The starting design was a 116-residue nanobody (VHH) modelled against a YcfA family protein from the Parcubacteria group. It sat with its framework, CDR1 and CDR2 against the target's strands, while CDR3 reached over to a helix. The structures and binding outcomes described here all came from computation, and none was measured.

Target sequence, possibly a single domain: MHSKLHSITARKLEKALLKDGFFVAHQRGSHKMFVKNNCVVILPMHDPSDSFRRKTLKNILDQASWTEEYLIDLIK

Starting nanobody: QVQLQESGGGLVQPGGSLRLSCAASGDTDSIILMGWYRQSPGKQRELVATIFIIPSPGHVYSVKGRFTISRENAKNAWYLQMNSLKPEDTGVYYCHAIGLDLPQSWGQGTQVTVSS

Folding the sequences together gives this model.
Amino acid sequence: MHSKLHSITARKLEKALLKDGFFVAHQRGSHKMFVKNNCVVILPMHDPSDSFRRKTLKNILDQASWTEEYLIDLIK
Amino acid sequence: QVQLQESGGGLVQPGGSLRLSCAASGDTDSIILMGWYRQSPGKQRELVATIFIIPSPGHVYSVKGRFTISRENAKNAWYLQMNSLKPEDTGVYYCHAIGLDLPQSWGQGTQVTVSS
């Protein structure tokens, strides 16, 4: 995992999703559903400052169809 | 992991209806969202409908008003009801699942063809 993504927060991931054209379609409990025409991303957001384990972040990247490099560019 | 199998695709005339089914197996208790996508010739796969299944009751999000996603109670089965079908609805329809801390899962797809 790229060092710049270590301890990335739920708040930063949400901002990246919005910047990439996703919108929040629904929220249920601690999970937000982000939708873009070709994919759905479920973001766990118990607290906006929560960080993610490596496995959870990889699953989110897969859902968004992002590489690590693409996410890094979004959060610049 | 979760395995998904679609069924119910086929040839239908314009204006007709079709009901697709998705059966899920494996680690199904971890599923938090089920959905249907389609891929038309020459286009990217696109979201058609999705449903939150945890916590109950589920929330339905649908891109097209002619299409309704639903869940069969007491089973790991989900349906896509497609009404007033048009030739532009032709494509491969995929069942999709997202679970808590699980990789997303896709079925193999079922072909829907809307033609005279």

Numbering runs sequentially along each chain, not by an antibody scheme. Binder Leu33, Leu47, Phe52, Tyr61 and Ile98 covered a largely nonpolar patch that included target Met33, Val35, Val40 and Ile42. Binder Tyr37, His59, Asp101 and Gln104 supplied side-chain hydrogen bonds. Each mutant carried one binder substitution and was compared with the template, the best design up to that point.

## Mutant 1: D101W

Put simply, D101W was predicted to make the binder stick less tightly. In CDR3, Asp101 had hydrogen-bonded to target Thr56 and, through backbone, to target Lys55. Tryptophan only grazed target Lys55 and Asn59, so the bulky ring apparently offered little in return for those polar contacts. The starting design remained the template.

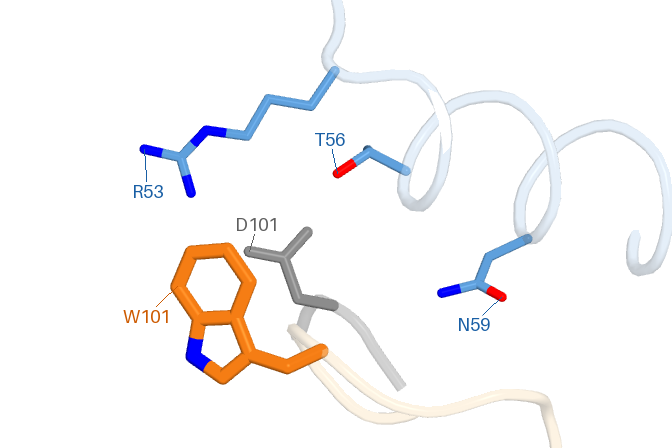
D101W beside target Arg53, Thr56 and Asn59, with the old side chain gray, the new one orange and target residues blue. These views use one predicted model apiece and draw its polar contacts as dashes; a bond that most other predictions lack is treated as absent in the text.

## Mutant 2: Q104L

The computed verdict on Q104L was reduced binding. Gln104, in CDR3, had lain against Asp62 and Gln63 of the target helix, hydrogen-bonding to both the side chain and backbone of Asp62. Leucine has no polar group to do this, which may explain why the mutant could not be placed reliably on the target.

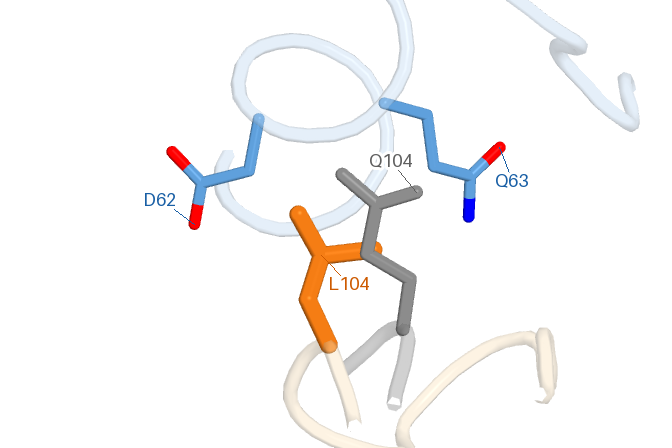
Q104L with target Asp62 and Gln63.

## Mutant 3: S56D

In the S56D mutant, predicted recognition of the target was intact. Ser56 in CDR2 had just brushed target Arg28, whereas aspartate rested against it and hydrogen-bonded to target His26. An acid suits such neighbours, but binder Leu33 and Tyr61 lost some packing, perhaps cancelling the benefit. The substitution was not kept.

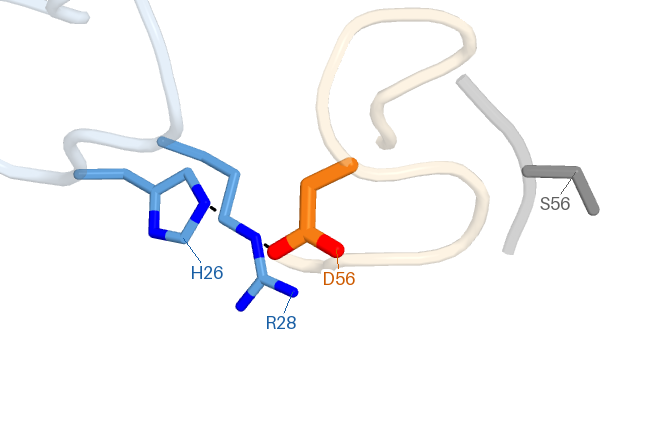
S56D near target His26 and Arg28, with the old binder overlaid on the new pose.

## Mutant 4: P57D

Modelled binding under P57D was preserved. Aspartate at this next CDR2 position also turned a glancing contact with target Arg28 into packing and bonded to target His26, while binder Tyr61 left target Met33. A new hydrogen bond again brought no net gain, and the template stood.

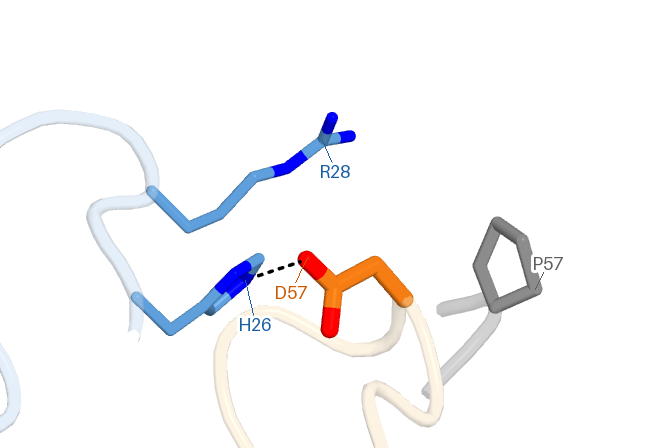
P57D with target His26 and Arg28.

## Mutant 5: L102S

L102S was expected to leave the binder sticking much as before. Leu102 in CDR3 had only skimmed target Asn59, and serine did likewise. The large nonpolar side chain seemed to contribute little in this pose, and the template was unchanged.

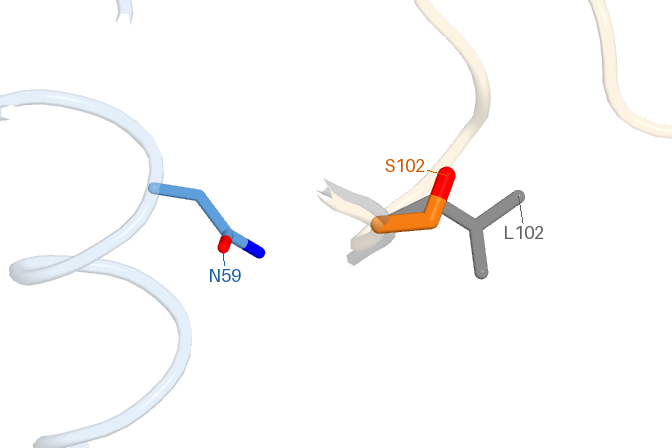
L102S beside target Asn59.

## Mutant 6: Q104V

For Q104V, the predicted verdict was weaker binding. Valine is short, branched and nonpolar, so it could not reproduce glutamine's hydrogen bonds to target Asp62. As with leucine, no dependable binding arrangement emerged.

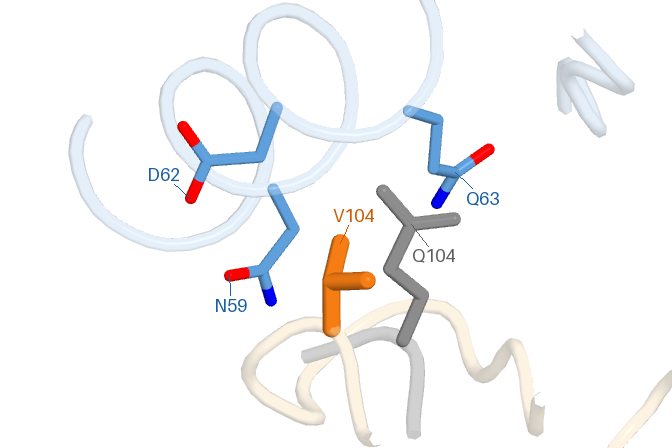
Q104V with target Asn59, Asp62 and Gln63.

## Mutant 7: L102Y

With L102Y, modelled recognition held steady. Tyrosine made the same marginal contact with target Asn59 as leucine, and binder Phe52 picked up target His31, as it had with serine. Neither shrinking nor enlarging residue 102 had mattered much, so leucine stayed.

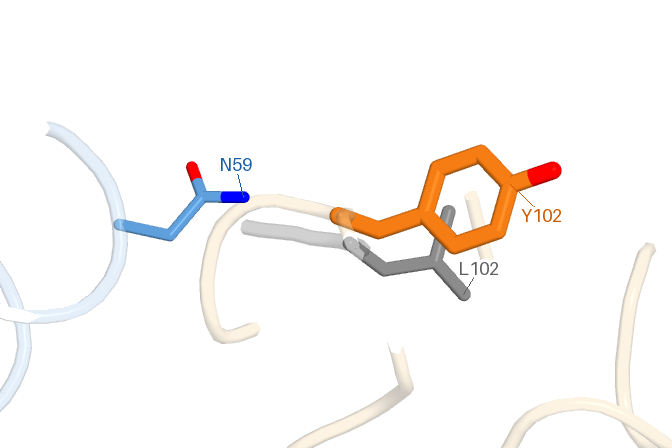
L102Y beside target Asn59.

## Mutant 8: L100I

Predicted binding under L100I was essentially unchanged. Leu100 in CDR3 had scarcely reached target His31, and its isomer made no lasting contact at all. There was probably little to lose at this fringe position, and the template was retained.

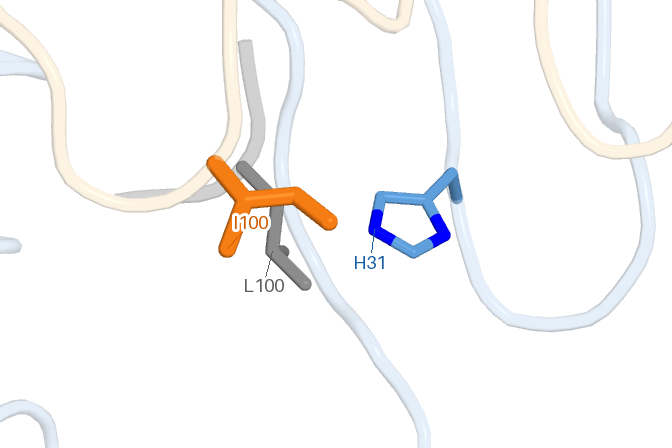
L100I with target His31.

## Mutant 9: L33P

In short, L33P was predicted to make the binder stick far less tightly. Leu33 in CDR1 had nestled against Met33, Val40 and Ile42 on the target's strands, and with proline the complex could not be modelled convincingly. Proline has less reach, lacks a backbone NH and restricts the chain, so it may have spoiled both the packing and the local fold.

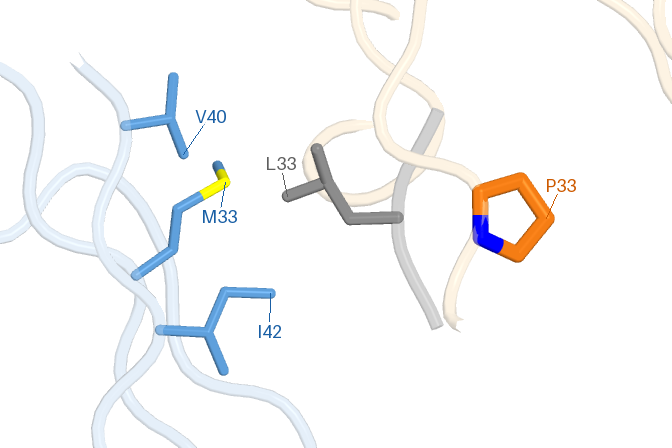
L33P with target Met33, Val40 and Ile42.

## Mutant 10: Q104S

The modelled verdict on Q104S was reduced binding, and its position on the target was again uncertain. Serine is polar but much shorter than glutamine. Taken with leucine and valine, this suggested that engaging target Asp62 and Gln63 took both length and a hydrogen-bonding tip.

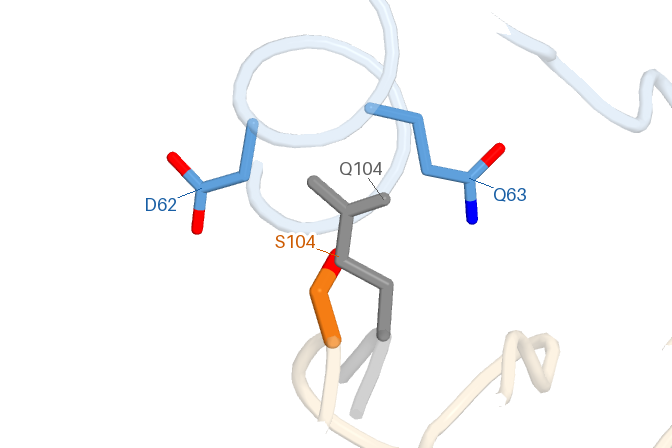
Q104S with target Asp62 and Gln63.

## Mutant 11: F52E

In the F52E mutant, computed recognition was about the same. Phe52 in CDR2 had spanned target His26, Arg28, Met33 and Ile42. Glutamate kept only His26, but hydrogen-bonded to it, while binder His59 lost its own bond there. The new polar contact may have offset the missing ring, but phenylalanine stayed in the template.

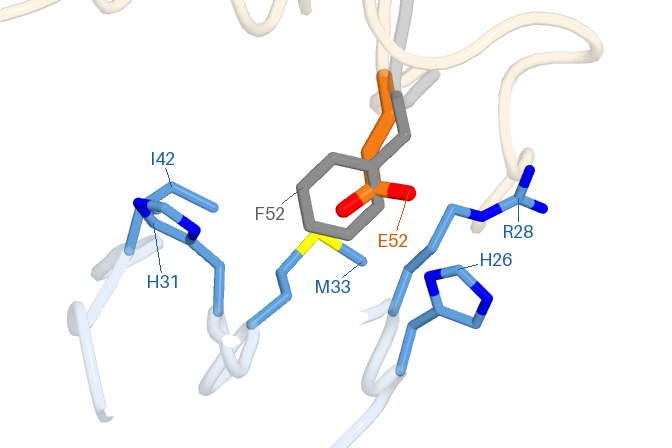
F52E among target His26, Arg28, His31, Met33 and Ile42.

## Mutant 12: F52Q

Binding under F52Q was predicted to be impaired. Glutamine retained target Met33 and Ile42 but let go of His26 and Arg28, and binder Leu47 and Ile98 slipped off target Val40. Since the similarly sized glutamate was tolerated, losing His26 or the surrounding packing probably mattered more than losing the ring itself.

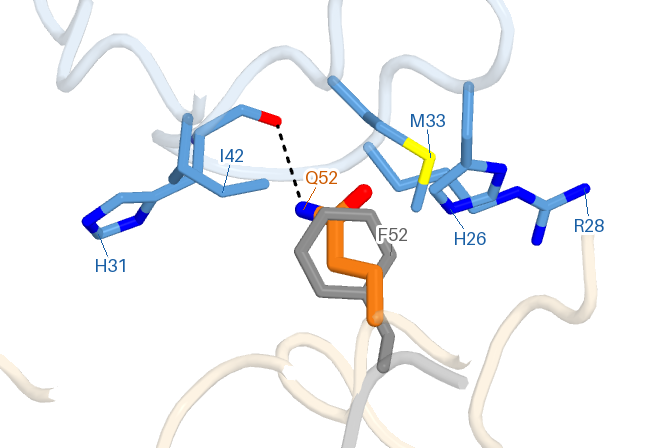
F52Q among target His26, Arg28, His31, Met33 and Ile42.

## Mutant 13: I54V

Put simply, I54V left the binder's predicted grip as it was. Ile54 in CDR2 had been in faint contact with target Arg28, and the smaller valine had no consistent partner. Trimming a side chain that did so little apparently cost little, and the template carried on.

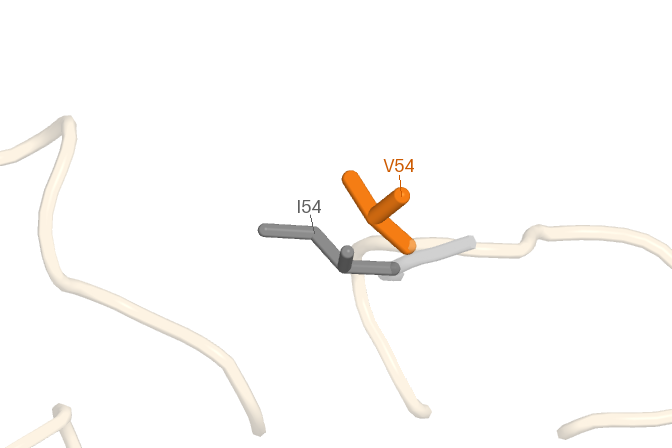
I54V, with no target residue near enough to be drawn.

## Mutant 14: F52W

The computed verdict on F52W was unchanged binding. Tryptophan kept all of phenylalanine's partners, added target His31 and hydrogen-bonded to target His26, while binder Tyr61 lost target Phe23. The larger ring fitted without net benefit and was not adopted. Every residue tolerated at position 52 had touched His26.

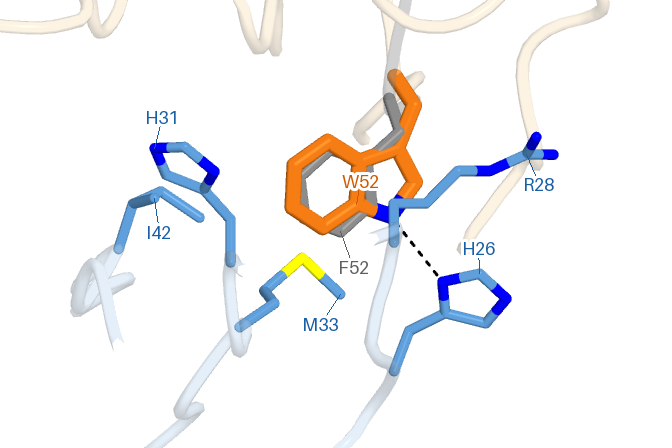
F52W among target His26, Arg28, His31, Met33 and Ile42.

## Mutant 15: I54P

In the I54P mutant, predicted recognition was better. Where isoleucine had merely grazed target Arg28, Pro54 made a backbone hydrogen bond to it. Binder Ile53 did too, Gly58 gained a backbone bond to target His26, and Phe52 reached target Gln27. Some contacts went, including the bond from binder His59 to His26.

Because valine had not helped, the likely cause was proline's restraint on the backbone, which could have shaped CDR2 to fit this strand. I54P became the template.

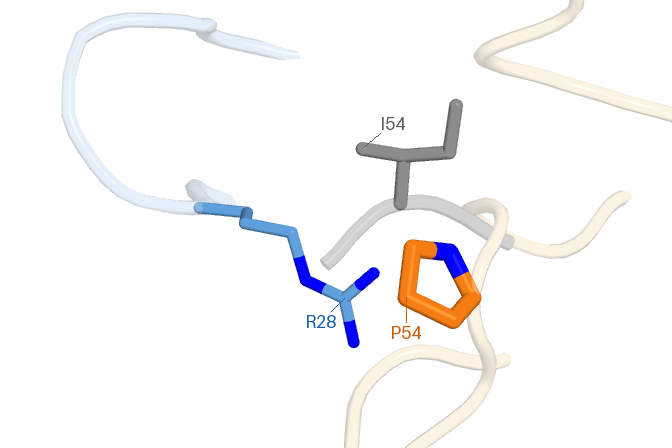
I54P beside target Arg28.

## Mutant 16: L102Q

Modelled binding under L102Q was impaired. In the new template, Leu102 had a backbone hydrogen bond to target Asn59, which glutamine reduced to a light touch. CDR2 also shifted, with Pro54 losing its bond to target Arg28. Serine and tyrosine had been tolerated before I54P, so position 102 may have mattered more in the new pose, though the contacts did not show why. Leucine was kept.

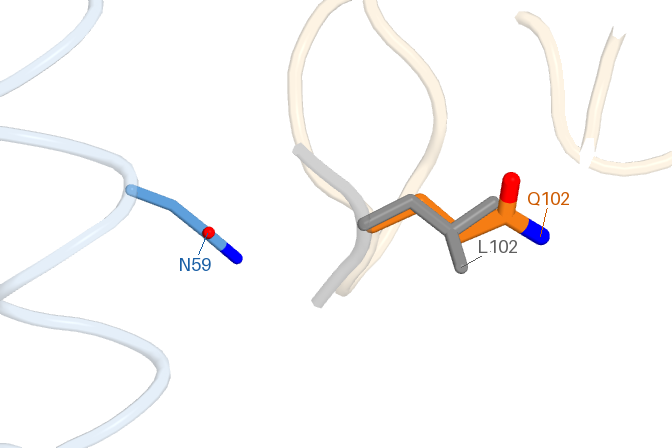
L102Q beside target Asn59.

## Mutant 17: P103Y

Put simply, P103Y was predicted to make the binder stick far more tightly. Pro103 in CDR3 had hardly met Asn59 on the target helix, whereas tyrosine lay against it. Binder Asp101 traded its bond to target Thr56 for a backbone bond to Asn59. Binder His59 bonded to target Arg28 and Leu47 reached target Cys39, although Ile32 and Ile98 left target Ile42.

A flat ring offers a broad surface to an asparagine amide, and removing proline may also have let CDR3 settle differently. The two effects could not be separated. P103Y joined I54P in the template.

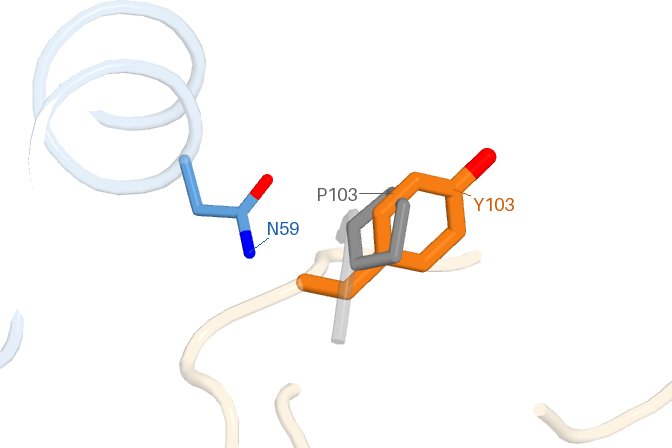
P103Y beside target Asn59.

## Mutant 18: I98L

The predicted verdict on I98L was greatly reduced binding. Ile98 in CDR3 had rested on target Gln63, and leucine kept that contact and added target Ile42. Elsewhere, however, binder Leu47 lost target Val40, Thr50 lost target Met33, and Ser56 lost a hydrogen bond to target Arg28. Moving the side chain's branch point may have nudged the whole binder out of position, so isoleucine stayed.

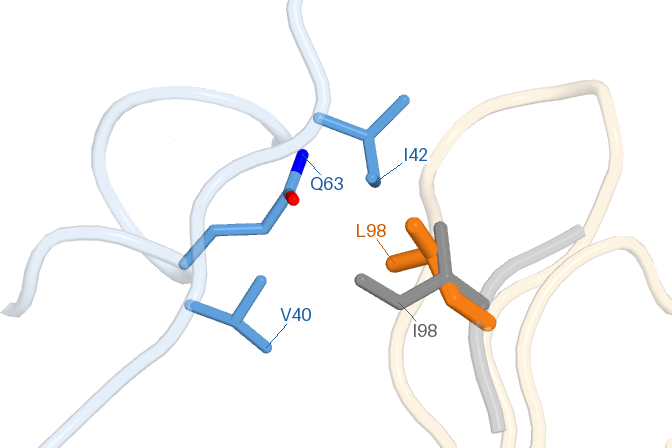
I98L with target Val40, Ile42 and Gln63.

## The design and its target

The best design was I54P/P103Y, with a confidently modelled interface and predicted binding far better than the start.

Final nanobody: QVQLQESGGGLVQPGGSLRLSCAASGDTDSIILMGWYRQSPGKQRELVATIFIPPSPGHVYSVKGRFTISRENAKNAWYLQMNSLKPEDTGVYYCHAIGLDLYQSWGQGTQVTVSS

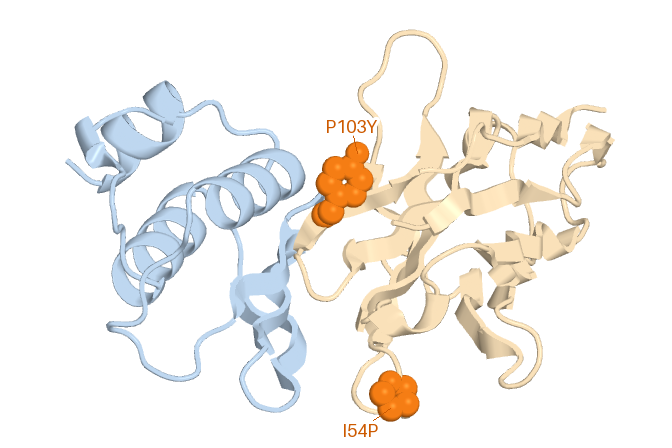
The whole final complex, with the target pale blue, the binder pale orange and side chains that differ from the start as orange spheres.

On the target's nonpolar strand surface, the predictions favored a hydrophobic cover, with binder Leu33 on Val40 and Ile42, Leu47 on Val35 and Val40, and Tyr61 on Phe23, Ala25 and Val35. Along target His26 to Arg28, they favored proline at binder position 54, accompanied by backbone hydrogen bonds from CDR2. Position 52 accepted phenylalanine, tryptophan or glutamate, each of which reached His26.

At the target helix, the predictions favored binder Tyr103 against Asn59, the long, polar Gln104 bonded to Asp62, and the beta-branched Ile98 against Gln63. Binder Leu102, marginal at first, ended up against target Ile42, Pro44 and Ile60.

They disfavored proline at binder position 33, leucine at 98, short or nonpolar residues at 104, tryptophan at 101, and glutamine at 52 or, after I54P, at 102. Acids at 56 or 57 added contacts without improving predicted binding, so an extra contact was best judged alongside what changed across the rest of the interface.